# Editing an antibody Fv against a BolA family transcriptional regulator

The starting design is an antibody Fv that sits against helices and an adjoining loop and strand of a BolA family transcriptional regulator, mainly through its heavy chain. All structures and outcomes here come from computer prediction, and none from experiment.

Target: MSETRIAAIRQRLTDALEPSYLEVIDESHLHVGHPGAKDGKGHFRVVISSKQFKGLRPIAQHRLVYDAVADLLETDVHALSIEVR

Starting design: VH: EVQLVQSGAEVKKPGSSVKVSCKASGGSFRFYFFSWVRQAPGQGLEWMGVILEFDKITNYAQKFQGRVTITADESTSTAYMELSSLRSEDTAVYYCARDKNKGAWLDYWGQGTLVTVSS VL: NFMLTQPHSVSESPGKTVTISCTRSSGKNLKPSDQWYQQRPGSAPTTVIYEKKQKPSGVPDRFSGSIDSSSNSASLTISGLKTEDEADYYCQSYDFIEDVTVFGGGTKLTVL

In silico complex, binder last:
Amino acid sequence: MSETRIAAIRQRLTDALEPSYLEVIDESHLHVGHPGAKDGKGHFRVVISSKQFKGLRPIAQHRLVYDAVADLLETDVHALSIEVR
Amino acid sequence: EVQLVQSGAEVKKPGSSVKVSCKASGGSFRFYFFSWVRQAPGQGLEWMGVILEFDKITNYAQKFQGRVTITADESTSTAYMELSSLRSEDTAVYYCARDKNKGAWLDYWGQGTLVTVSS
Amino acid sequence: NFMLTQPHSVSESPGKTVTISCTRSSGKNLKPSDQWYQQRPGSAPTTVIYEKKQKPSGVPDRFSGSIDSSSNSASLTISGLKTEDEADYYCQSYDFIEDVTVFGGGTKLTVL
């Protein structure tokens, strides 16, 4: 199920942001603990570069990423760390 | 059913600080942005700043830079705005609003909190 | 930084159409976003238009939004005016470069 969630995140980011670099990492194993794991959602890290980020401040870059995956944030994602390159 | 419920009205002296709370219910809190907007009596809406709750990333309007602090506590689903060095011109209704995605659309608003700064 | 300019007030008769303008003072944002809010006295604002032309559930069809890129402006049009439309209306844009939200000064709509 991790592979399906990774694929879904990748697809949304690809469609919305046309990234020049994209890596989606399941980090659920690094957050072993009771709160996050109990809702059945995963912990993911996104490493991404896109022309659409050029000139934007960090919070605006985060707005673009969150918008692209908004439906998944409600169902499949507990935590999402974002690294813009 | 998303609701934003703010703390009650406050009367403050010049030079003091105020901290207004905004509790969210009936929806998710974690991945949303929360903006604070004020409205002085008879005046228009003035944006103060925004927080992305999960990452604790903030941005403030230049006018308020250095006086405003916006924070959030996920465990209580509550956002906070603190304004320091209050002046009579800071008398206003202070709103919190849920701030959506790339458009910065304020889709749900709190009921507002009147802060009166008596000179 | 830019400003949004709205007329201070507009008035029109029930059943007629009114258009409220919102003009940006300078600079084009990379990805502009425009919202319109209605505020009745004593109440918090509510959305009537988001993302230029979109309407939240429950907003009547007689409300519409439009953009004029050549004049760097947005407009809210209310057709078939009703007395319940009497309110203050604010446009709002987001500056993606500066990462700031900007409101227009507000327009008082009177339905006579």

Numbering is sequential along each chain, and residues without a chain label belong to the target. Heavy-chain Phe33 and Leu52 cover Ile59, His62, Arg63 and Tyr66, while heavy-chain Arg30 and Phe31 reach His78. Arg63 forms salt bridges with Asp99 of both antibody chains and hydrogen-bonds to light-chain Tyr94.

1. The first mutant combines heavy-chain F33Y/L52H/A104R with light-chain L30G. The original heavy-chain residues meet the patch around Arg63, while the light-chain leucine has no steady partner. The prediction is about level, so the baseline stays. Heavy-chain Tyr33 and His52 cover less of the patch and heavy-chain Arg104 brings like charge near Arg63, but new contacts elsewhere may compensate.

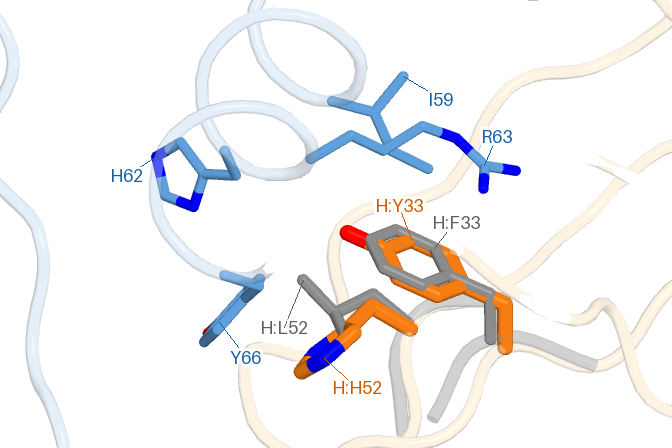
Heavy-chain F33Y/L52H beside Ile59, His62, Arg63 and Tyr66, with old side chains gray, new ones orange and target residues blue. Throughout, dashed lines are the polar contacts of just the one model drawn; only those that persist from model to model count as bonds in the text.

2. Heavy-chain R30A/F33N/N101D replaces partners of His78, Tyr66 and Asp67, and light-chain K31P changes a noncontacting lysine. The mutant comes out far behind in the prediction. It has no reliable pose, so lost aromatic packing and repulsion from Asp67 are only possible causes.

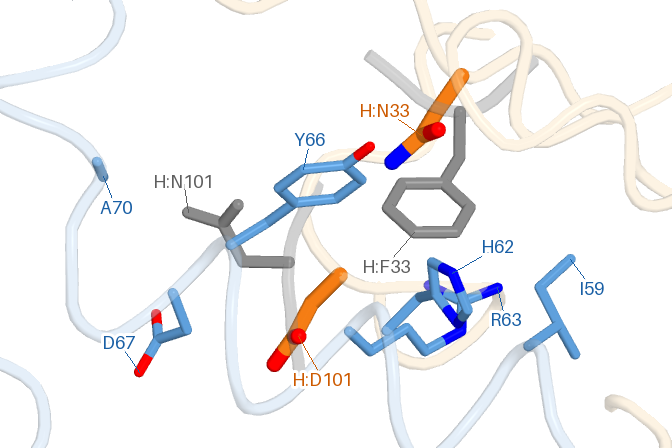
Heavy-chain F33N/N101D, overlaid on the baseline pose, near Arg63, Tyr66 and Asp67.

3. Heavy-chain F31I/D99E/K102N accompanies light-chain F96Y. Heavy-chain Phe31 spans Tyr66, Leu73 and Val77 through Ala79; the others meet Arg63, Asp67 and, faintly, Leu56. This is a poorer predicted binder. The glutamate keeps the Arg63 salt bridge, but the isoleucine reaches only Leu73 and Ala79, suggesting a cost in packing.

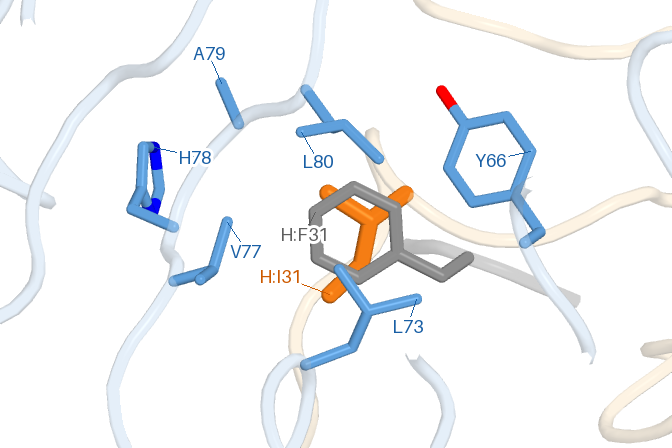
Heavy-chain F31I beside Tyr66, Leu73 and Ala79.

4. Heavy-chain D55E replaces an aspartate hydrogen-bonded to His62 and Tyr66, and light-chain I97S an isoleucine grazing the Leu56 loop. The mutant comes out ahead in the prediction and becomes the baseline. Neither new residue makes much contact, leaving the gain largely unexplained, although light-chain Phe96 now rests on Leu56 and Leu64.

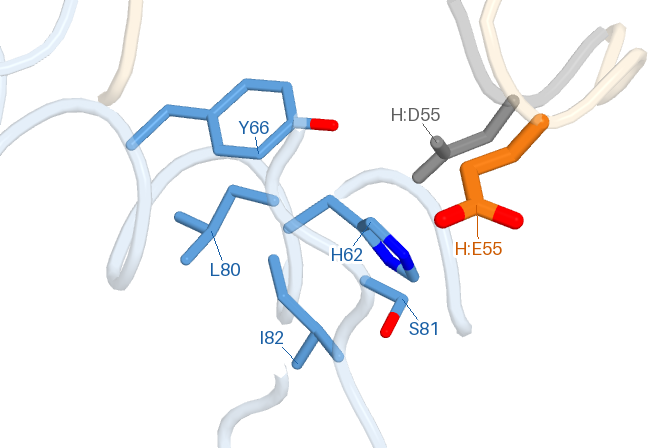
Heavy-chain D55E near His62, Tyr66 and Ser81.

5. Heavy-chain F33M and light-chain Y94D replace two rings lying against Arg63. The result is a much poorer predicted binder, with no dependable pose. The arginine may need flat aromatic neighbors, which a flexible methionine and another negative charge cannot supply.

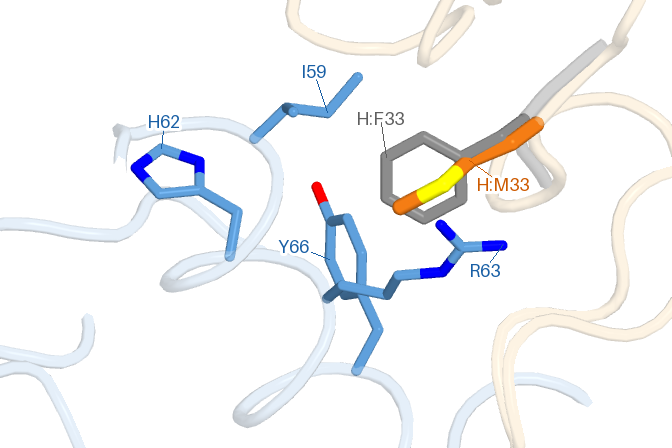
Heavy-chain F33M beside Ile59, Arg63 and Tyr66.

6. Heavy-chain I57L alters a contact with Pro58 and Ile59, and light-chain D99G removes a side chain touching Arg57 and Ile59. This better predicted binder becomes the baseline. The leucine also reaches His62, the glycine makes little contact, and heavy-chain Asn59 gains a hydrogen bond to Arg57. Removing the aspartate may let neighboring residues fit more closely.

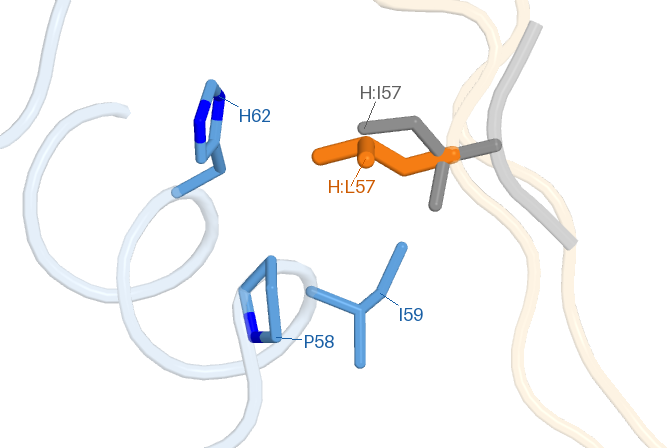
Heavy-chain I57L beside Pro58, Ile59 and His62.

7. Heavy-chain R30L replaces the arginine hydrogen-bonded to His78, while light-chain G99W enlarges the glycine skimming Ala60. In the prediction, the mutant falls far behind. The leucine loses contact, the tryptophan presses on Ala60, and backbone bonds to Arg63 and Asp67 disappear. Lost polar anchoring and added bulk could both contribute.

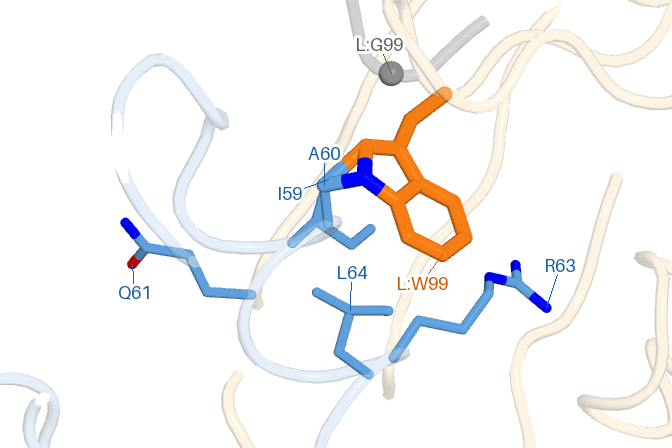
Light-chain G99W near Ile59, Ala60 and Arg63.

8. Heavy-chain K102H and light-chain F96I change partners of Asp67 and Leu64, respectively. The pair comes out behind in the prediction. Histidine still hydrogen-bonds to Asp67, while isoleucine touches Leu56 instead of Leu64. A mostly neutral histidine may suit the acid less well, and isoleucine offers less surface than a ring.

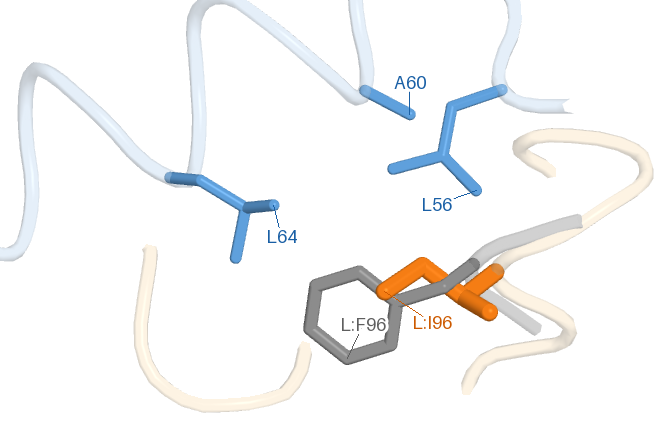
Light-chain F96I beside Leu56, Ala60 and Leu64.

9. Heavy-chain F29S/E55V/A104W joins light-chain E98T. Of the old residues, only heavy-chain Glu55 makes substantial contact, with His62. The mutant is a better predicted binder, and all four edits enter the baseline. Serine hydrogen-bonds to Glu74, valine meets Ser81, tryptophan covers Arg63 and Asp67, and the threonine backbone bonds to Arg57. Heavy-chain Tyr32 also takes over Tyr66 and Leu73 from heavy-chain Phe31. Broader coverage probably helps, though no single edit can be credited.

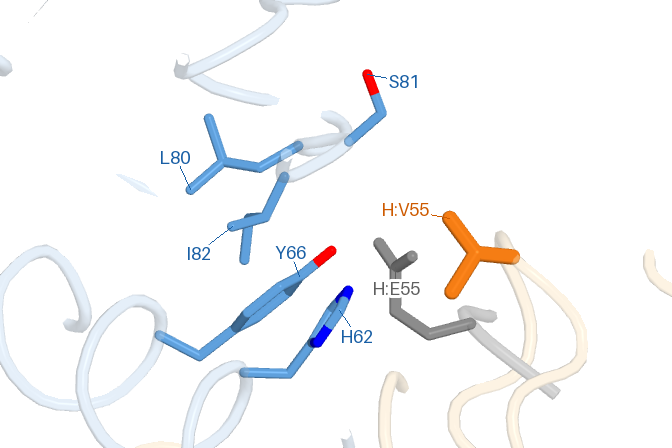
Heavy-chain E55V near His62, Tyr66 and Ser81.

10. Heavy-chain S29I/F33N replaces the serine bonded to Glu74 and the ring over Ile59, Arg63 and Tyr66. The prediction puts this mutant behind. Isoleucine has no steady partner, asparagine merely brushes Arg63, and heavy-chain Tyr32 loses contacts, suggesting that the loop loosens beyond the edited sites.

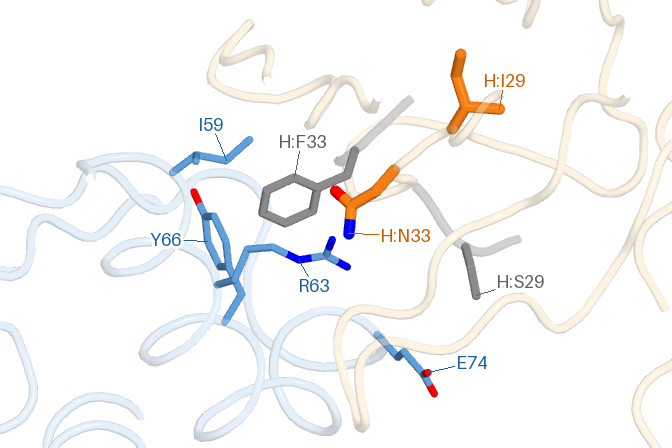
Heavy-chain S29I/F33N near Ile59, Arg63, Tyr66 and Glu74.

11. Heavy-chain K102A removes a lysine now salt-bridged to Asp67, and light-chain F96P a ring spanning Leu56, Ala60 and Leu64. A much poorer predicted binder results. Alanine touches Tyr66 and proline retains only Leu56, so the likely cost is losing charge pairing and hydrophobic cover together.

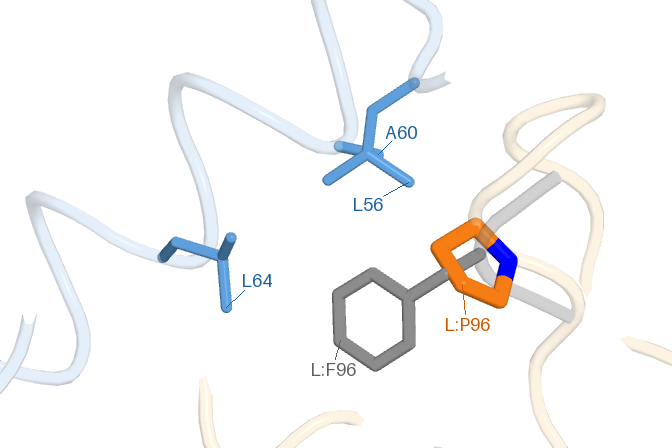
Light-chain F96P beside Leu56, Ala60 and Leu64.

12. Heavy-chain R30N and light-chain Y94A change hydrogen-bond partners of His78 and Arg63, respectively. The mutant comes out behind in the prediction. Asparagine bonds to Asp39 and His78 but misses the His78 backbone, and alanine loses Arg63. Both replacements may be too short to reproduce the original contacts.

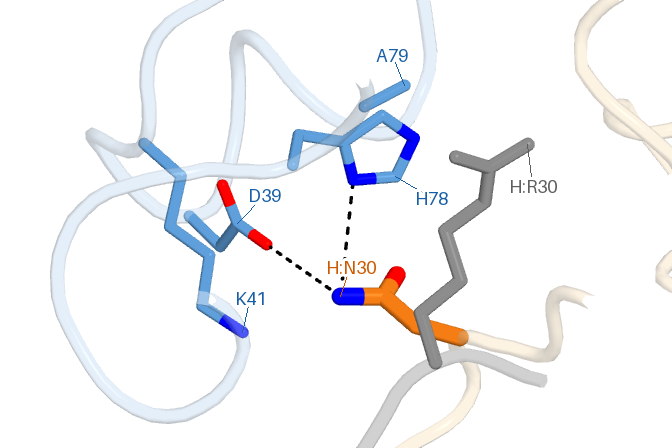
Heavy-chain R30N near Asp39 and His78.

13. Heavy-chain Y32I/F54N/D99G with light-chain Y94S replaces rings on Leu73 and the Ala79 strand, plus two partners of Arg63. This mutant lands far behind in the prediction. The pose shifts, and of the new residues only asparagine holds a contact, a hydrogen bond to Tyr66. Stripping several anchors at once probably unseats the antibody.

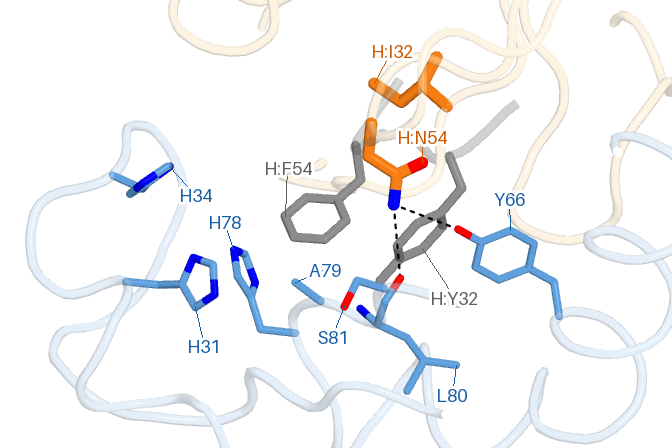
Heavy-chain Y32I/F54N near Tyr66, His78 and Ala79.

14. Heavy-chain L52W enlarges the leucine against His62 and Tyr66, and light-chain T98I changes the residue whose backbone bonds to Arg57. The mutant is a far poorer predicted binder and cannot be placed with confidence. Crowding by tryptophan is plausible, but there are no contacts to confirm it.

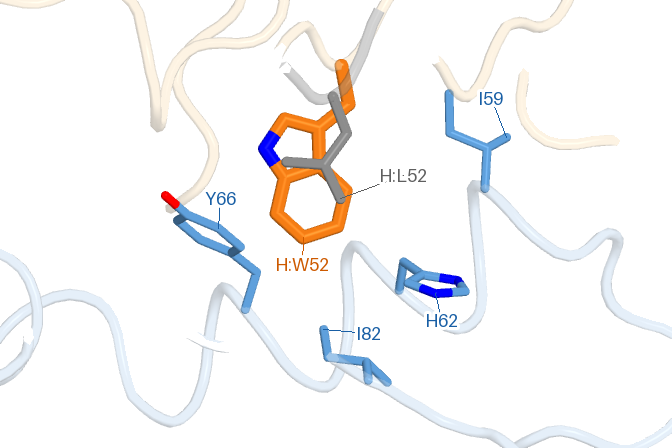
Heavy-chain L52W beside Ile59, His62 and Tyr66.

15. Heavy-chain Y32S/L52F/G103K alters partners of His78, His62 and Asp67, while light-chain L30K replaces a leucine now resting on Gln52 and Leu56. The prediction places it far behind. Phenylalanine adds Ile59, but the serine and both lysines make little or no contact. Losing the tyrosine's packing and the glycine's backbone bond to Asp67 may contribute.

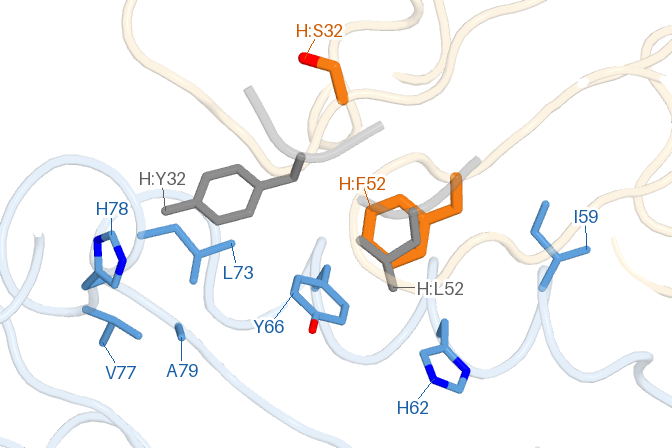
Heavy-chain Y32S/L52F near His62, Tyr66, Leu73 and His78.

16. Heavy-chain F33N/L52F changes two residues that share Tyr66. It gives a poorer predicted binder. The new phenylalanine spans Ile59, His62, Arg63 and Tyr66, yet the asparagine disengages and heavy-chain Tyr32 again loses contacts. A ring at heavy-chain position 52 apparently cannot stand in for one at 33.

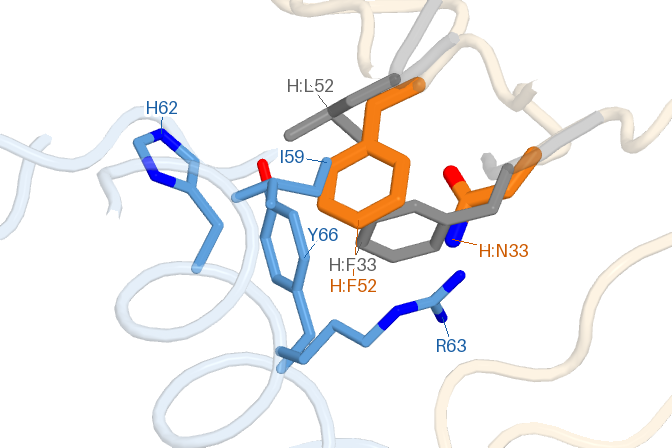
Heavy-chain F33N/L52F beside Ile59, His62, Arg63 and Tyr66.

17. Heavy-chain Y32L/F54N replaces the tyrosine bonded to the Val77 and His78 backbone and the phenylalanine covering His31, His43 and Ala79 through Ser81. The mutant comes out behind in the prediction. Both new residues contact only Tyr66, suggesting that smaller side chains cannot span this broad surface.

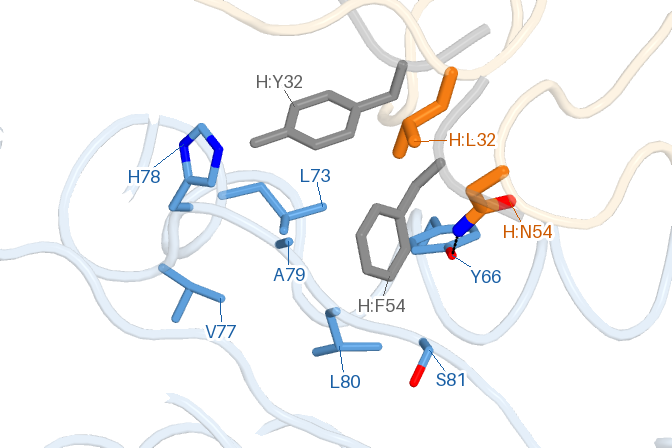
Heavy-chain Y32L/F54N near Tyr66, Val77, His78 and Ser81.

The best design is mutant 9, a far better predicted binder than the start, with a confidently modelled interface. It carries heavy-chain F29S/D55V/I57L/A104W and light-chain I97S/E98T/D99G.

Final design: VH: EVQLVQSGAEVKKPGSSVKVSCKASGGSSRFYFFSWVRQAPGQGLEWMGVILEFVKLTNYAQKFQGRVTITADESTSTAYMELSSLRSEDTAVYYCARDKNKGWWLDYWGQGTLVTVSS VL: NFMLTQPHSVSESPGKTVTISCTRSSGKNLKPSDQWYQQRPGSAPTTVIYEKKQKPSGVPDRFSGSIDSSSNSASLTISGLKTEDEADYYCQSYDFSTGVTVFGGGTKLTVL

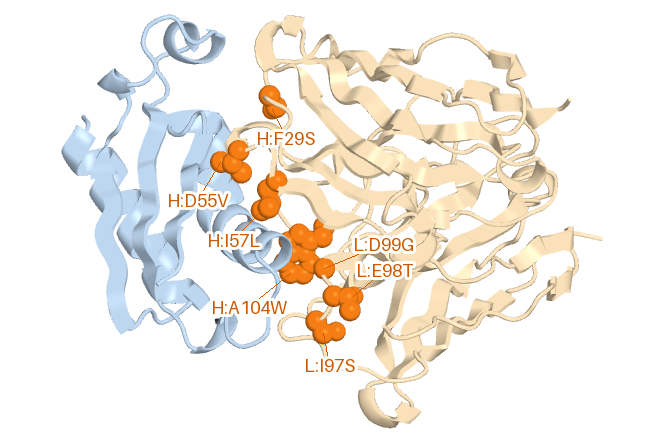
The final complex, with the target pale blue, the binder pale orange and side chains that differ from the start as orange spheres.

Against this target, the predictions favor surrounding Arg63 with aromatic rings (heavy-chain Phe33 and Trp104, light-chain Tyr94) and an acid (heavy-chain Asp99). Farther out, they favor heavy-chain Arg30 and Tyr32 for hydrogen bonds to the His78 loop, heavy-chain Lys102 for positive charge opposite Asp67, and rings at heavy-chain 54 and light-chain 96 to cover the strand and the Leu56 patch. Moderate aliphatic side chains suit heavy-chain 52, 55 and 57, and a small polar one suits heavy-chain 29. Because edits always come in groups, each preference is an inference. The predictions disfavor shrinking the contacting rings, removing the heavy-chain salt bridges, or placing tryptophan at heavy-chain 52 or light-chain 99.